The target is an SDR family NAD(P)-dependent oxidoreductase from Nostocales: MNHTLKNKRALITGGSRGIGAAIVKRLASVGADIALTYTSSPNQANEVVQAAEALGVQALAIQTGHKSFY

The starting design is a 91-residue minibinder: SEEELIRAFREAGEFFNKTPYDDVPLVRRDPLSEETTKRILKRMRKEFTGAKNVFVIGYGVPEEEDAAASEETRQLIADAVLKAFEELIAQ

Here is the predicted structure of the unmutated complex.
Amino acid sequence: MNHTLKNKRALITGGSRGIGAAIVKRLASVGADIALTYTSSPNQANEVVQAAEALGVQALAIQTGHKSFY
Amino acid sequence: SEEELIRAFREAGEFFNKTPYDDVPLVRRDPLSEETTKRILKRMRKEFTGAKNVFVIGYGVPEEEDAAASEETRQLIADAVLKAFEELIAQ
């Protein structure tokens, strides 16, 4: 629809699966460039990055060493 | 863990070729409490003055709780995050 987040950038912790991945894809669908973090699932993180890129935005997956945010 | 968040924020900024350090974004309140989200956002605003175009959203739920969420619930949460983000940008 509209790209209301065009030229905005979001960092989503835990964005490689579940709720975080849904947030990544939703924000990408309205134009936001995405950085996401993951701890142990690089293939899942890459799938989310590819989904965001297919929506026309830039995306980056960043491995954090642990689930240390919580 | 704040150090890991700050490093991820810096790495994202370098990847997108700038200005993640100029604006400090909001932090999504679910799964974080609203109080925790405000505390993190206040800290990030101090350390990354002017970073208005980058947002930090934390979702560190245990895998069991995340897996228990239905796809409908995940989409409702994603929509709520988008709406909150759009409202903050519009102000």
């Amino acid at each position: 629809m509209n790209h209301t987040l065009k030229n905005k950038r979001a960092l989503i912790t835990g964005g490689s699966r579940g709720i975080g991945a849904a947030i990544v894809k939703r924000l990408a669908s309205v134009g936001a460039d995405i950085a996401l973090t993951y701890t142990s699932s690089p293939n899942q993180a890459n799938e989310v990055v590819q989904a965001a890129e297919a929506l026309g935005v830039q995306a980056l997956a960043i491995q954090t060493g642990h689930k240390s945010f919580y | 863990s704040e150090e890991e968040l700050i490093r991820a924020f810096r790495e994202a900024g370098e990847f997108f070729n700038k200005t993640p350090y100029d604006d400090v974004p909001l932090v999504r309140r679910d799964p974080l409490s609203e109080e925790t989200t405000k505390r993190i956002l206040k800290r990030m605003r101090k350390e990354f003055t002017g970073a208005k175009n980058v947002f930090v959203i934390g979702y560190g739920v245990p895998e069991e709780e995340d897996a228990a969420a239905s796809e409908e619930t995940r989409q409702l949460i994603a929509d709520a995050v988008l709406k909150a983000f759009e409202e903050l940008i519009a102000q």

The site includes a target strand running through Arg9, Leu11 and Thr13, which pairs with the binder's second strand. Beside it, a target helix presents Ile19, Ile23, Arg26 and Leu27 to the binder's fourth helix. All structures and binding outcomes here are computed from modelled interfaces, not measured.

In the first variant, alanine in place of Gly60, proline in place of Ala78 and aspartate in place of Glu86 make predicted binding far weaker. In the starting design, Ala78 rests against target Ala22, Ile23 and Arg26, Glu86 hydrogen-bonds to target Thr4, and Gly60 grazes target Tyr70. The variant cannot be placed reliably on the target. Proline may disrupt the fourth helix, though its effect is not isolated.

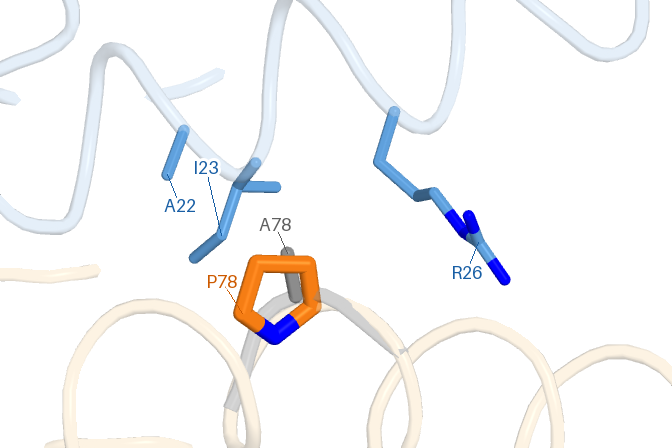
Proline in place of Ala78 beside target Ala22, Ile23 and Arg26, with the old side chain gray, the new one orange and target residues blue. Here and below, any dashes link polar atoms that lie close in one sampled model; a bond that most other predictions lack is treated as absent in the text.

For asparagine in place of Phe16 and threonine in place of Arg28, the predicted consequence is a gain. Asn16 gives up the ring's packing around target Arg9 and Ile34, while Thr28 hydrogen-bonds to target Thr13, where arginine had no lasting contact. The binder shifts, and Pro25 of its first strand pairs with target Leu11. This new pairing may explain the gain, and both swaps enter the running best.

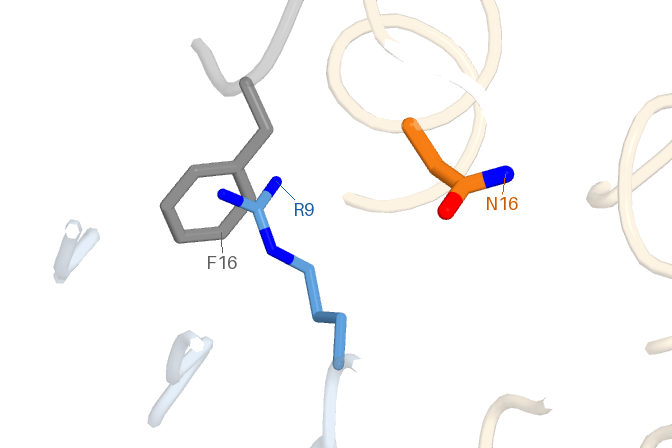
Asparagine in place of Phe16 near target Arg9, with the old binder overlaid on the new pose.

Here is what arginine in place of Glu11 does: it leaves predicted affinity about the same. Either side chain lies against target Ile62 from the first helix, suggesting that charge matters little to this contact. The swap is not kept.

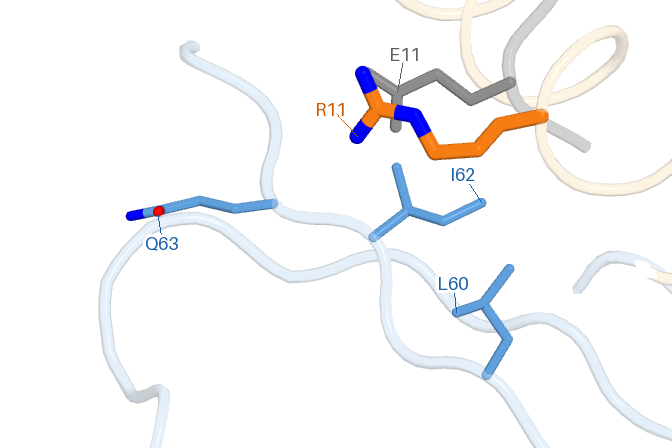
Arginine in place of Glu11, with target Leu60, Ile62 and Gln63.

Methionine in place of Leu5, glycine in place of Glu63 and valine in place of Ile89 are assessed together. The predicted verdict is a loss. The binder sits differently, with position 5 moving from target Phe69 to Ile19. Val89 settles against target Leu5 and Lys8, but Gly63 cannot keep the salt bridge to target Arg17, one plausible cost.

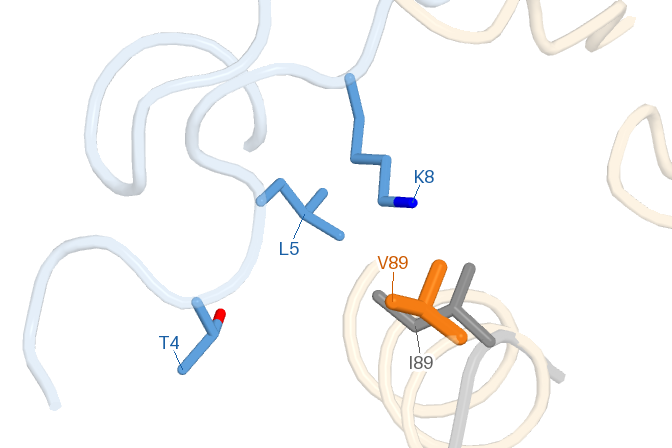
Valine in place of Ile89, with target Thr4, Leu5 and Lys8.

Lysine in place of Ala78 makes modelled binding weaker. It meets the same target residues, Ala22, Ile23 and Arg26. A long, positive side chain probably fits poorly between packed helices and next to an arginine.

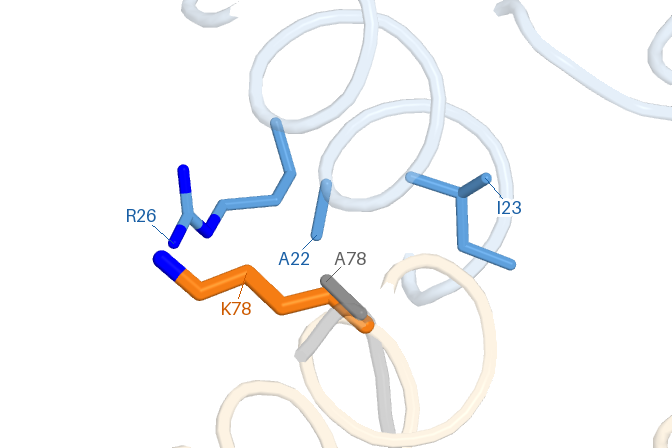
Lysine in place of Ala78, with target Ala22, Ile23 and Arg26.

With leucine in place of Arg7 and arginine in place of Asp66, the computed result is a loss. Position 7 gives up only glancing contacts. Arg66 still touches target Ile19 but lacks aspartate's hydrogen bond to its backbone, and the binder's bonds to target Thr13 and Arg17 also go. Acidic side chains often suit the exposed backbone NH groups at the start of a helix, which may apply here.

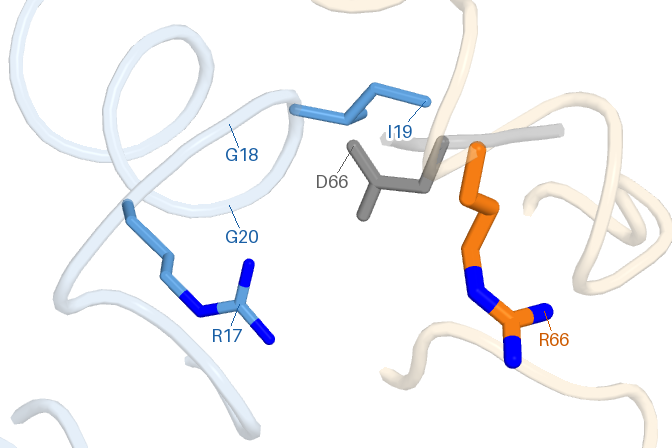
Arginine in place of Asp66, with target Arg17, Gly18, Ile19 and Gly20.

Asparagine in place of Tyr21, tryptophan in place of Val61 and glutamine in place of Asp79 lower predicted affinity. Tyr21 lies across target Asn7, Lys8, Arg9 and Asp33, whereas asparagine offers just a hydrogen bond to the Asn7 backbone. Gln79 reduces the salt bridge with target Arg26 to a hydrogen bond, and Trp61 reaches only target Ile19, as valine does. Lost ring packing and lost charge pairing could both contribute.

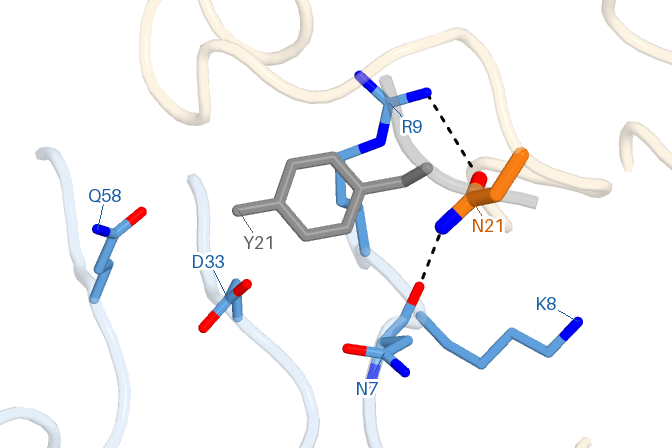
Asparagine in place of Tyr21, with target Asn7, Lys8, Arg9, Asp33 and Gln58.

Next come lysine in place of Glu4, isoleucine in place of Val24 and valine in place of Ile89. The predicted verdict is neutral. Lys4 trades a hydrogen bond to the backbone of target Gly65 for packing on Thr64 and Gly65. Ile24 skims target Arg9 as valine does, and Val89 touches target Lys8. None is carried forward.

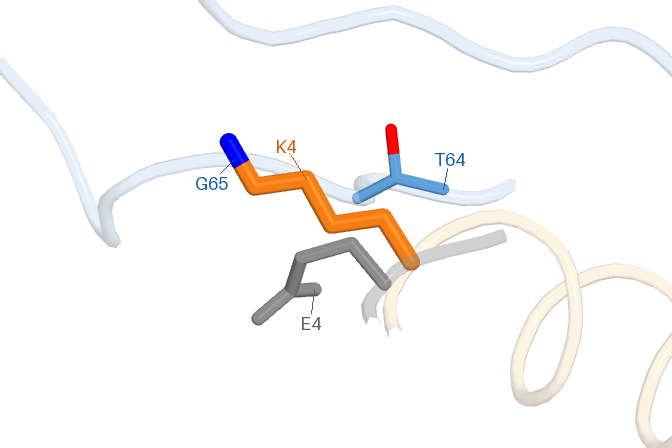
Lysine in place of Glu4, with target Thr64 and Gly65.

Asparagine in place of Asp23 and tyrosine in place of Leu32 make predicted binding weaker. Asp23, in the first strand, has a salt bridge to target Lys8 and backbone pairing with target Arg9, and asparagine keeps neither. Tyr32 finds new contacts with target Thr13, Thr37 and Thr64, which apparently do not compensate.

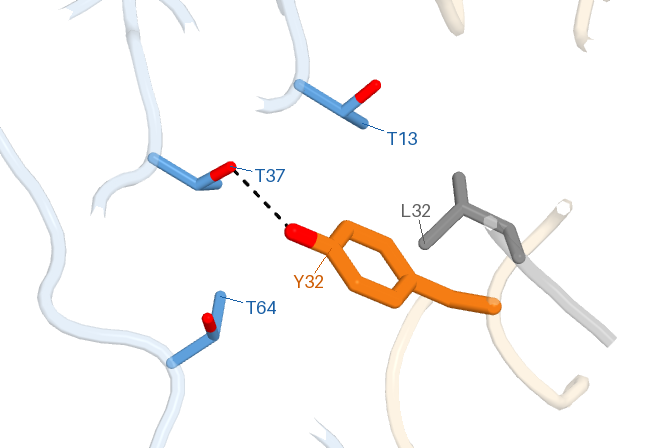
Tyrosine in place of Leu32 near target Thr13, Thr37 and Thr64, with the old binder overlaid on the new pose.

For glutamate in place of Val24, the modelled consequence is a loss. Valine only brushes target Arg9, but glutamate forms no salt bridge there, and the binder takes a different pose. Since isoleucine was tolerated, the strand may prefer a hydrophobic, beta-branched residue at this position.

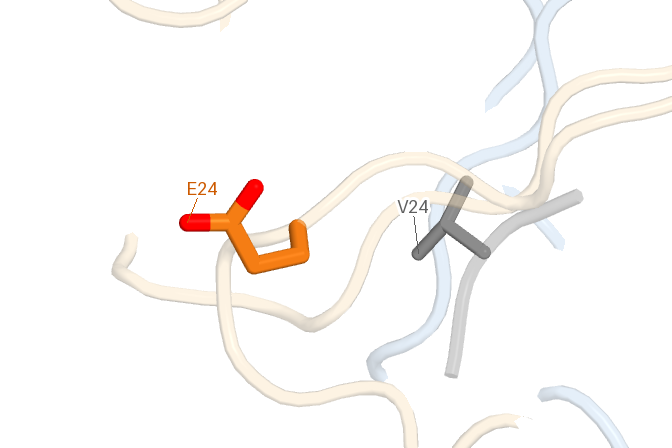
Glutamate in place of Val24, with the old binder overlaid on the new pose and no target residue near enough to show.

Here is what arginine in place of Glu11, phenylalanine in place of Asn16 and leucine in place of Ala68 do: they raise predicted affinity greatly. The restored Phe16 nestles against target Arg9, Ala10, Ile34 and Ala35, and the binder's Thr19 and Pro20 gain hydrogen bonds to that arginine. Arg11 now reaches target Leu60 as well as Ile62, while Leu68 stays off the interface. The ring is a plausible contributor, suggesting that the earlier gain came despite its removal, but no variant tests it alone. All three swaps join the running best.

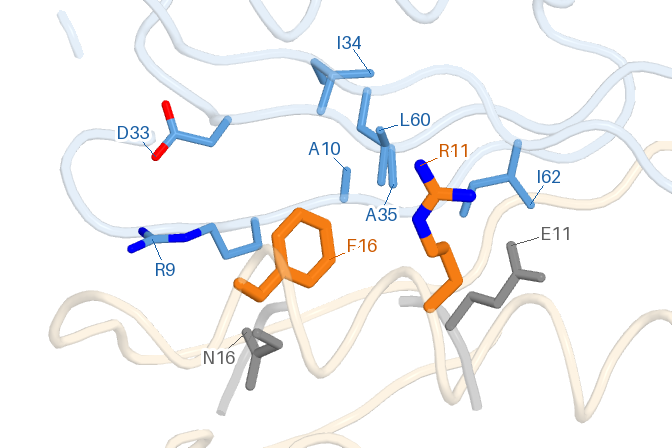
Phenylalanine in place of Asn16 and arginine in place of Glu11, with target Arg9, Ala10, Asp33, Ile34, Ala35, Leu60 and Ile62.

Arginine in place of Tyr59 is assessed alone. The predicted verdict is a large loss. From its loop, tyrosine covers target Ile19 and Ile23. Arginine holds no contact, and the binder's Val61 also leaves target Ile19. This hydrophobic patch seems to suit a ring much better than a charge.

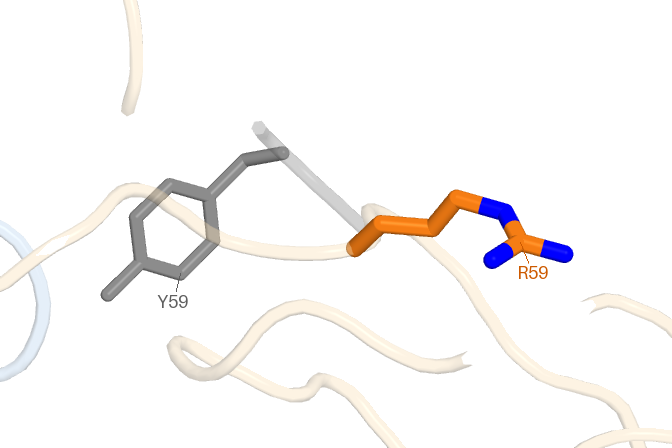
Arginine in place of Tyr59, with the old binder overlaid on the new pose and no target residue in range.

Arginine in place of Val27, proline in place of Leu32 and alanine in place of Tyr59 make computed binding far weaker. Val27 pairs with the backbone of target Leu11 and Thr13 and packs against target Ile12 and Ile23, all of which Arg27 loses. In the changed pose, Pro32 and the backbone of Ala59 meet target Thr13, but the tyrosine's packing is gone. Removing two hydrophobic anchors together is a likely cause.

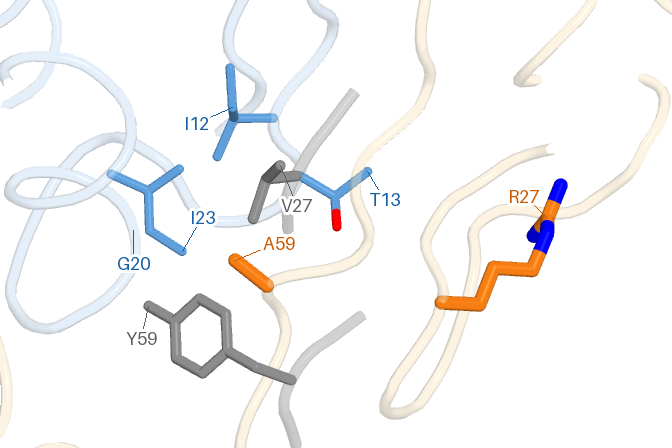
Alanine in place of Tyr59 and arginine in place of Val27 near target Ile12, Thr13, Gly20 and Ile23, with the old binder overlaid on the new pose.

With leucine in place of Phe16, serine in place of Asp22 and threonine in place of Val24, the predicted result is a large loss. The binder sits differently, and none of the new residues holds on to the target. Gone are the ring's packing, the bonds from Asp22 to target Asn7 and Lys8, and valine's contact with target Arg9. Their separate costs are unknown.

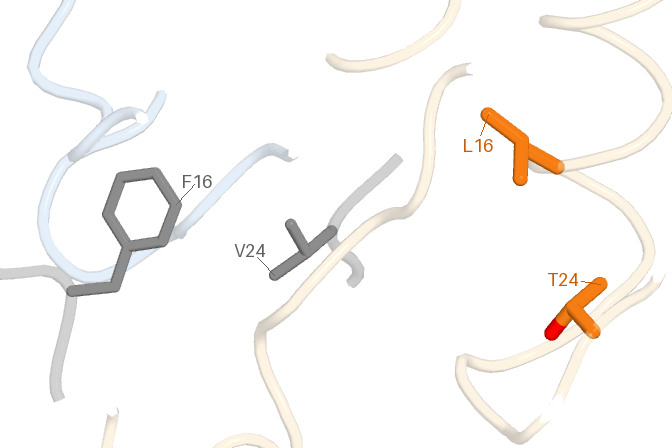
Leucine in place of Phe16 and threonine in place of Val24, with the old binder overlaid on the new pose and no target residue close enough to draw.

Isoleucine in place of Thr19 lowers expected affinity. Threonine hydrogen-bonds to target Arg9, while isoleucine merely leans on it, and Asp22 in the same binder loop loses its backbone pairing with target Asn7. The hydroxyl probably helps seat this loop.

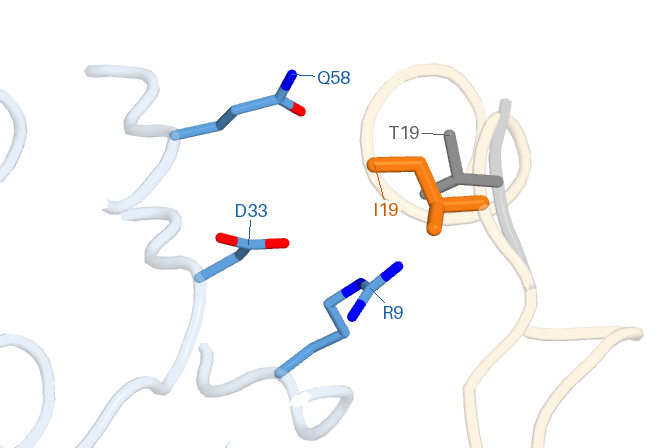
Isoleucine in place of Thr19, with target Arg9, Asp33 and Gln58.

Isoleucine in place of Leu26 is paired with phenylalanine in place of Leu82. The predicted verdict is a large loss. Ile26 still meets target Leu11, and Phe82 keeps leucine's target partners, Leu5, Arg26, Leu27 and Val30, while adding Thr4. Some contacts shift elsewhere, but they do not explain so large a drop. Either new shape could fit poorly.

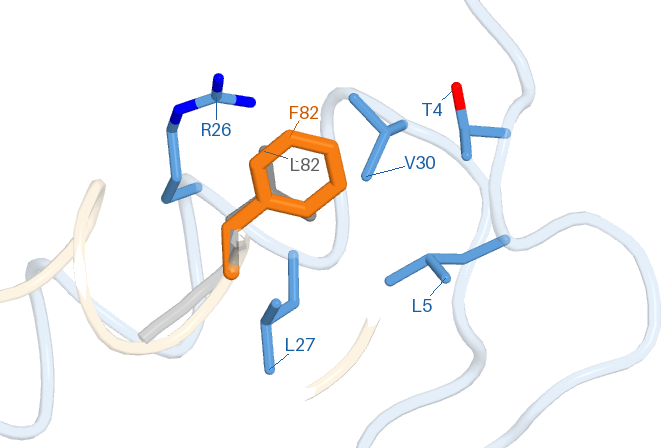
Phenylalanine in place of Leu82, with target Thr4, Leu5, Arg26, Leu27 and Val30.

Glutamine in place of Leu26 makes predicted binding far weaker. The contact with target Leu11 disappears, and the binder shifts so that Asn53 and Phe55 of its second strand pair with the target, as in the starting design. Leucine's nonpolar packing may help hold the first strand in position.

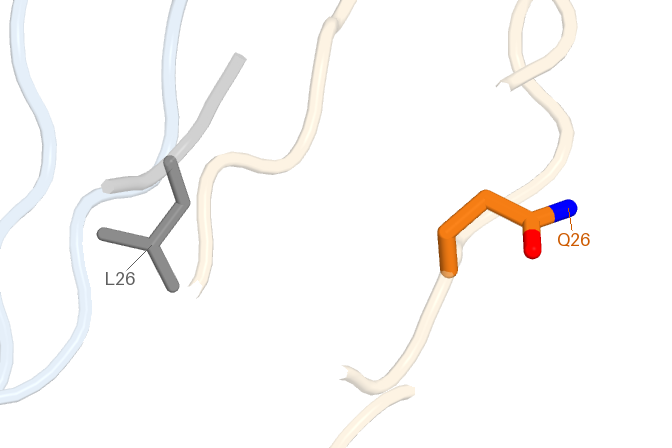
Glutamine in place of Leu26, with the old binder overlaid on the new pose and no target residue nearby.

For asparagine in place of the binder's Leu5, the computed consequence is a large loss. Leucine only grazes target Thr13, and asparagine only grazes target Gly65 and His66, so direct contacts explain little. The pose again slips toward second-strand pairing. Leu5 may support the binder's own fold from within the first helix.

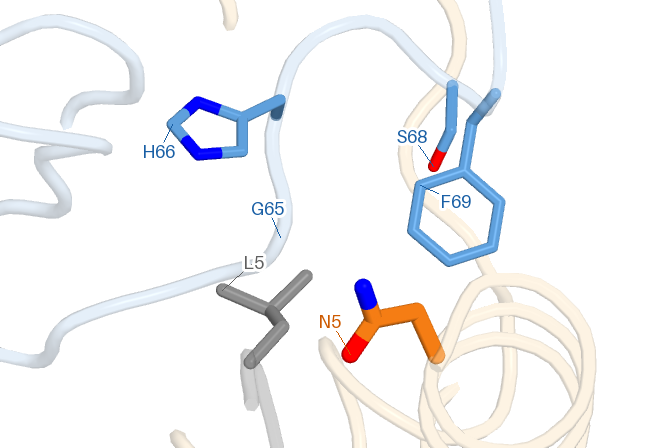
Asparagine in place of the binder's Leu5 near target Gly65, His66, Ser68 and Phe69, with the old binder overlaid on the new pose.

Here is what valine in place of Pro25 does: it raises predicted affinity. Both residues touch target Ala10 and pair with the backbone of target Leu11, but valine also pairs with target Arg9. It supplies the backbone NH that proline lacks and is well suited to strands, which probably accounts for the gain. The swap is kept.

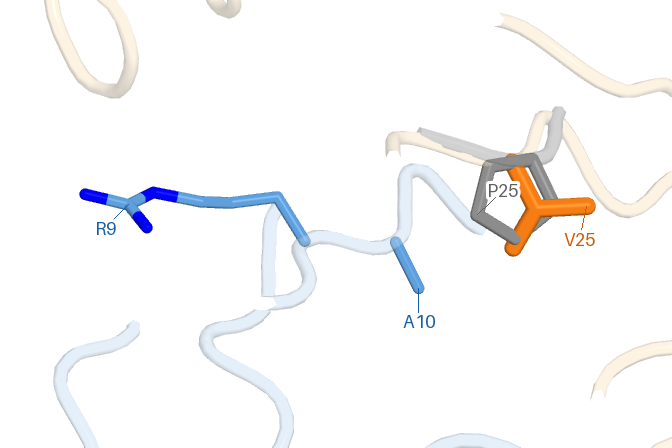
Valine in place of Pro25, with target Arg9 and Ala10.

That variant is the overall best, with a confidently modelled interface and far stronger predicted binding than the start. It carries arginine in place of Glu11, valine in place of Pro25, threonine in place of Arg28 and leucine in place of Ala68, with Phe16 restored.

Its sequence is: SEEELIRAFRRAGEFFNKTPYDDVVLVTRDPLSEETTKRILKRMRKEFTGAKNVFVIGYGVPEEEDALASEETRQLIADAVLKAFEELIAQ

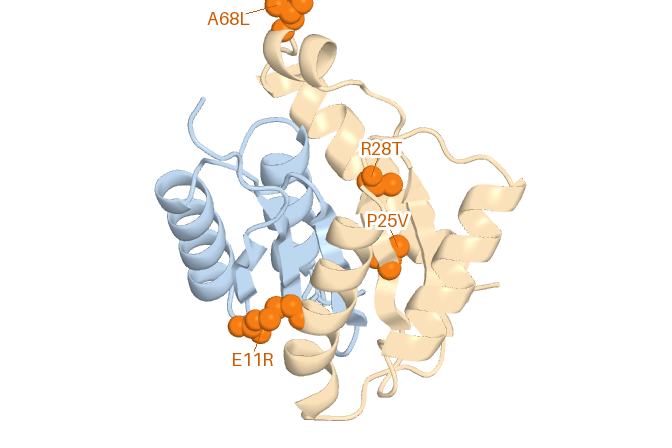
The whole final complex, with the target pale blue, the binder pale orange and side chains that differ from the start as orange spheres.

The predictions favor a binder whose first strand pairs with the target from Arg9 to Thr13, using a residue with a free backbone NH at 25, hydrophobic side chains at 24, 26 and 27, and threonine at 28. Around target Lys8 and Arg9, they favor aspartates at 22 and 23, a hydroxyl at 19 and rings at 16 and 21. Along the target helix, they favor aromatic Tyr59 over Ile19 and Ile23, a small residue at 78 and leucine at 82, with acids at 63, 66 and 79 facing target Arg17, the Ile19 backbone and Arg26. Many of these preferences rest on combined swaps, so they are less certain than those at 19, 24, 25, 26, 59 and 78.

The predictions argue against proline at 25, a charge at 24, 59 or 78, and stripping the hydroxyl from 19. They also disfavor polar replacements for the binder's Leu26 and Leu5, even though Leu5 hardly meets the target.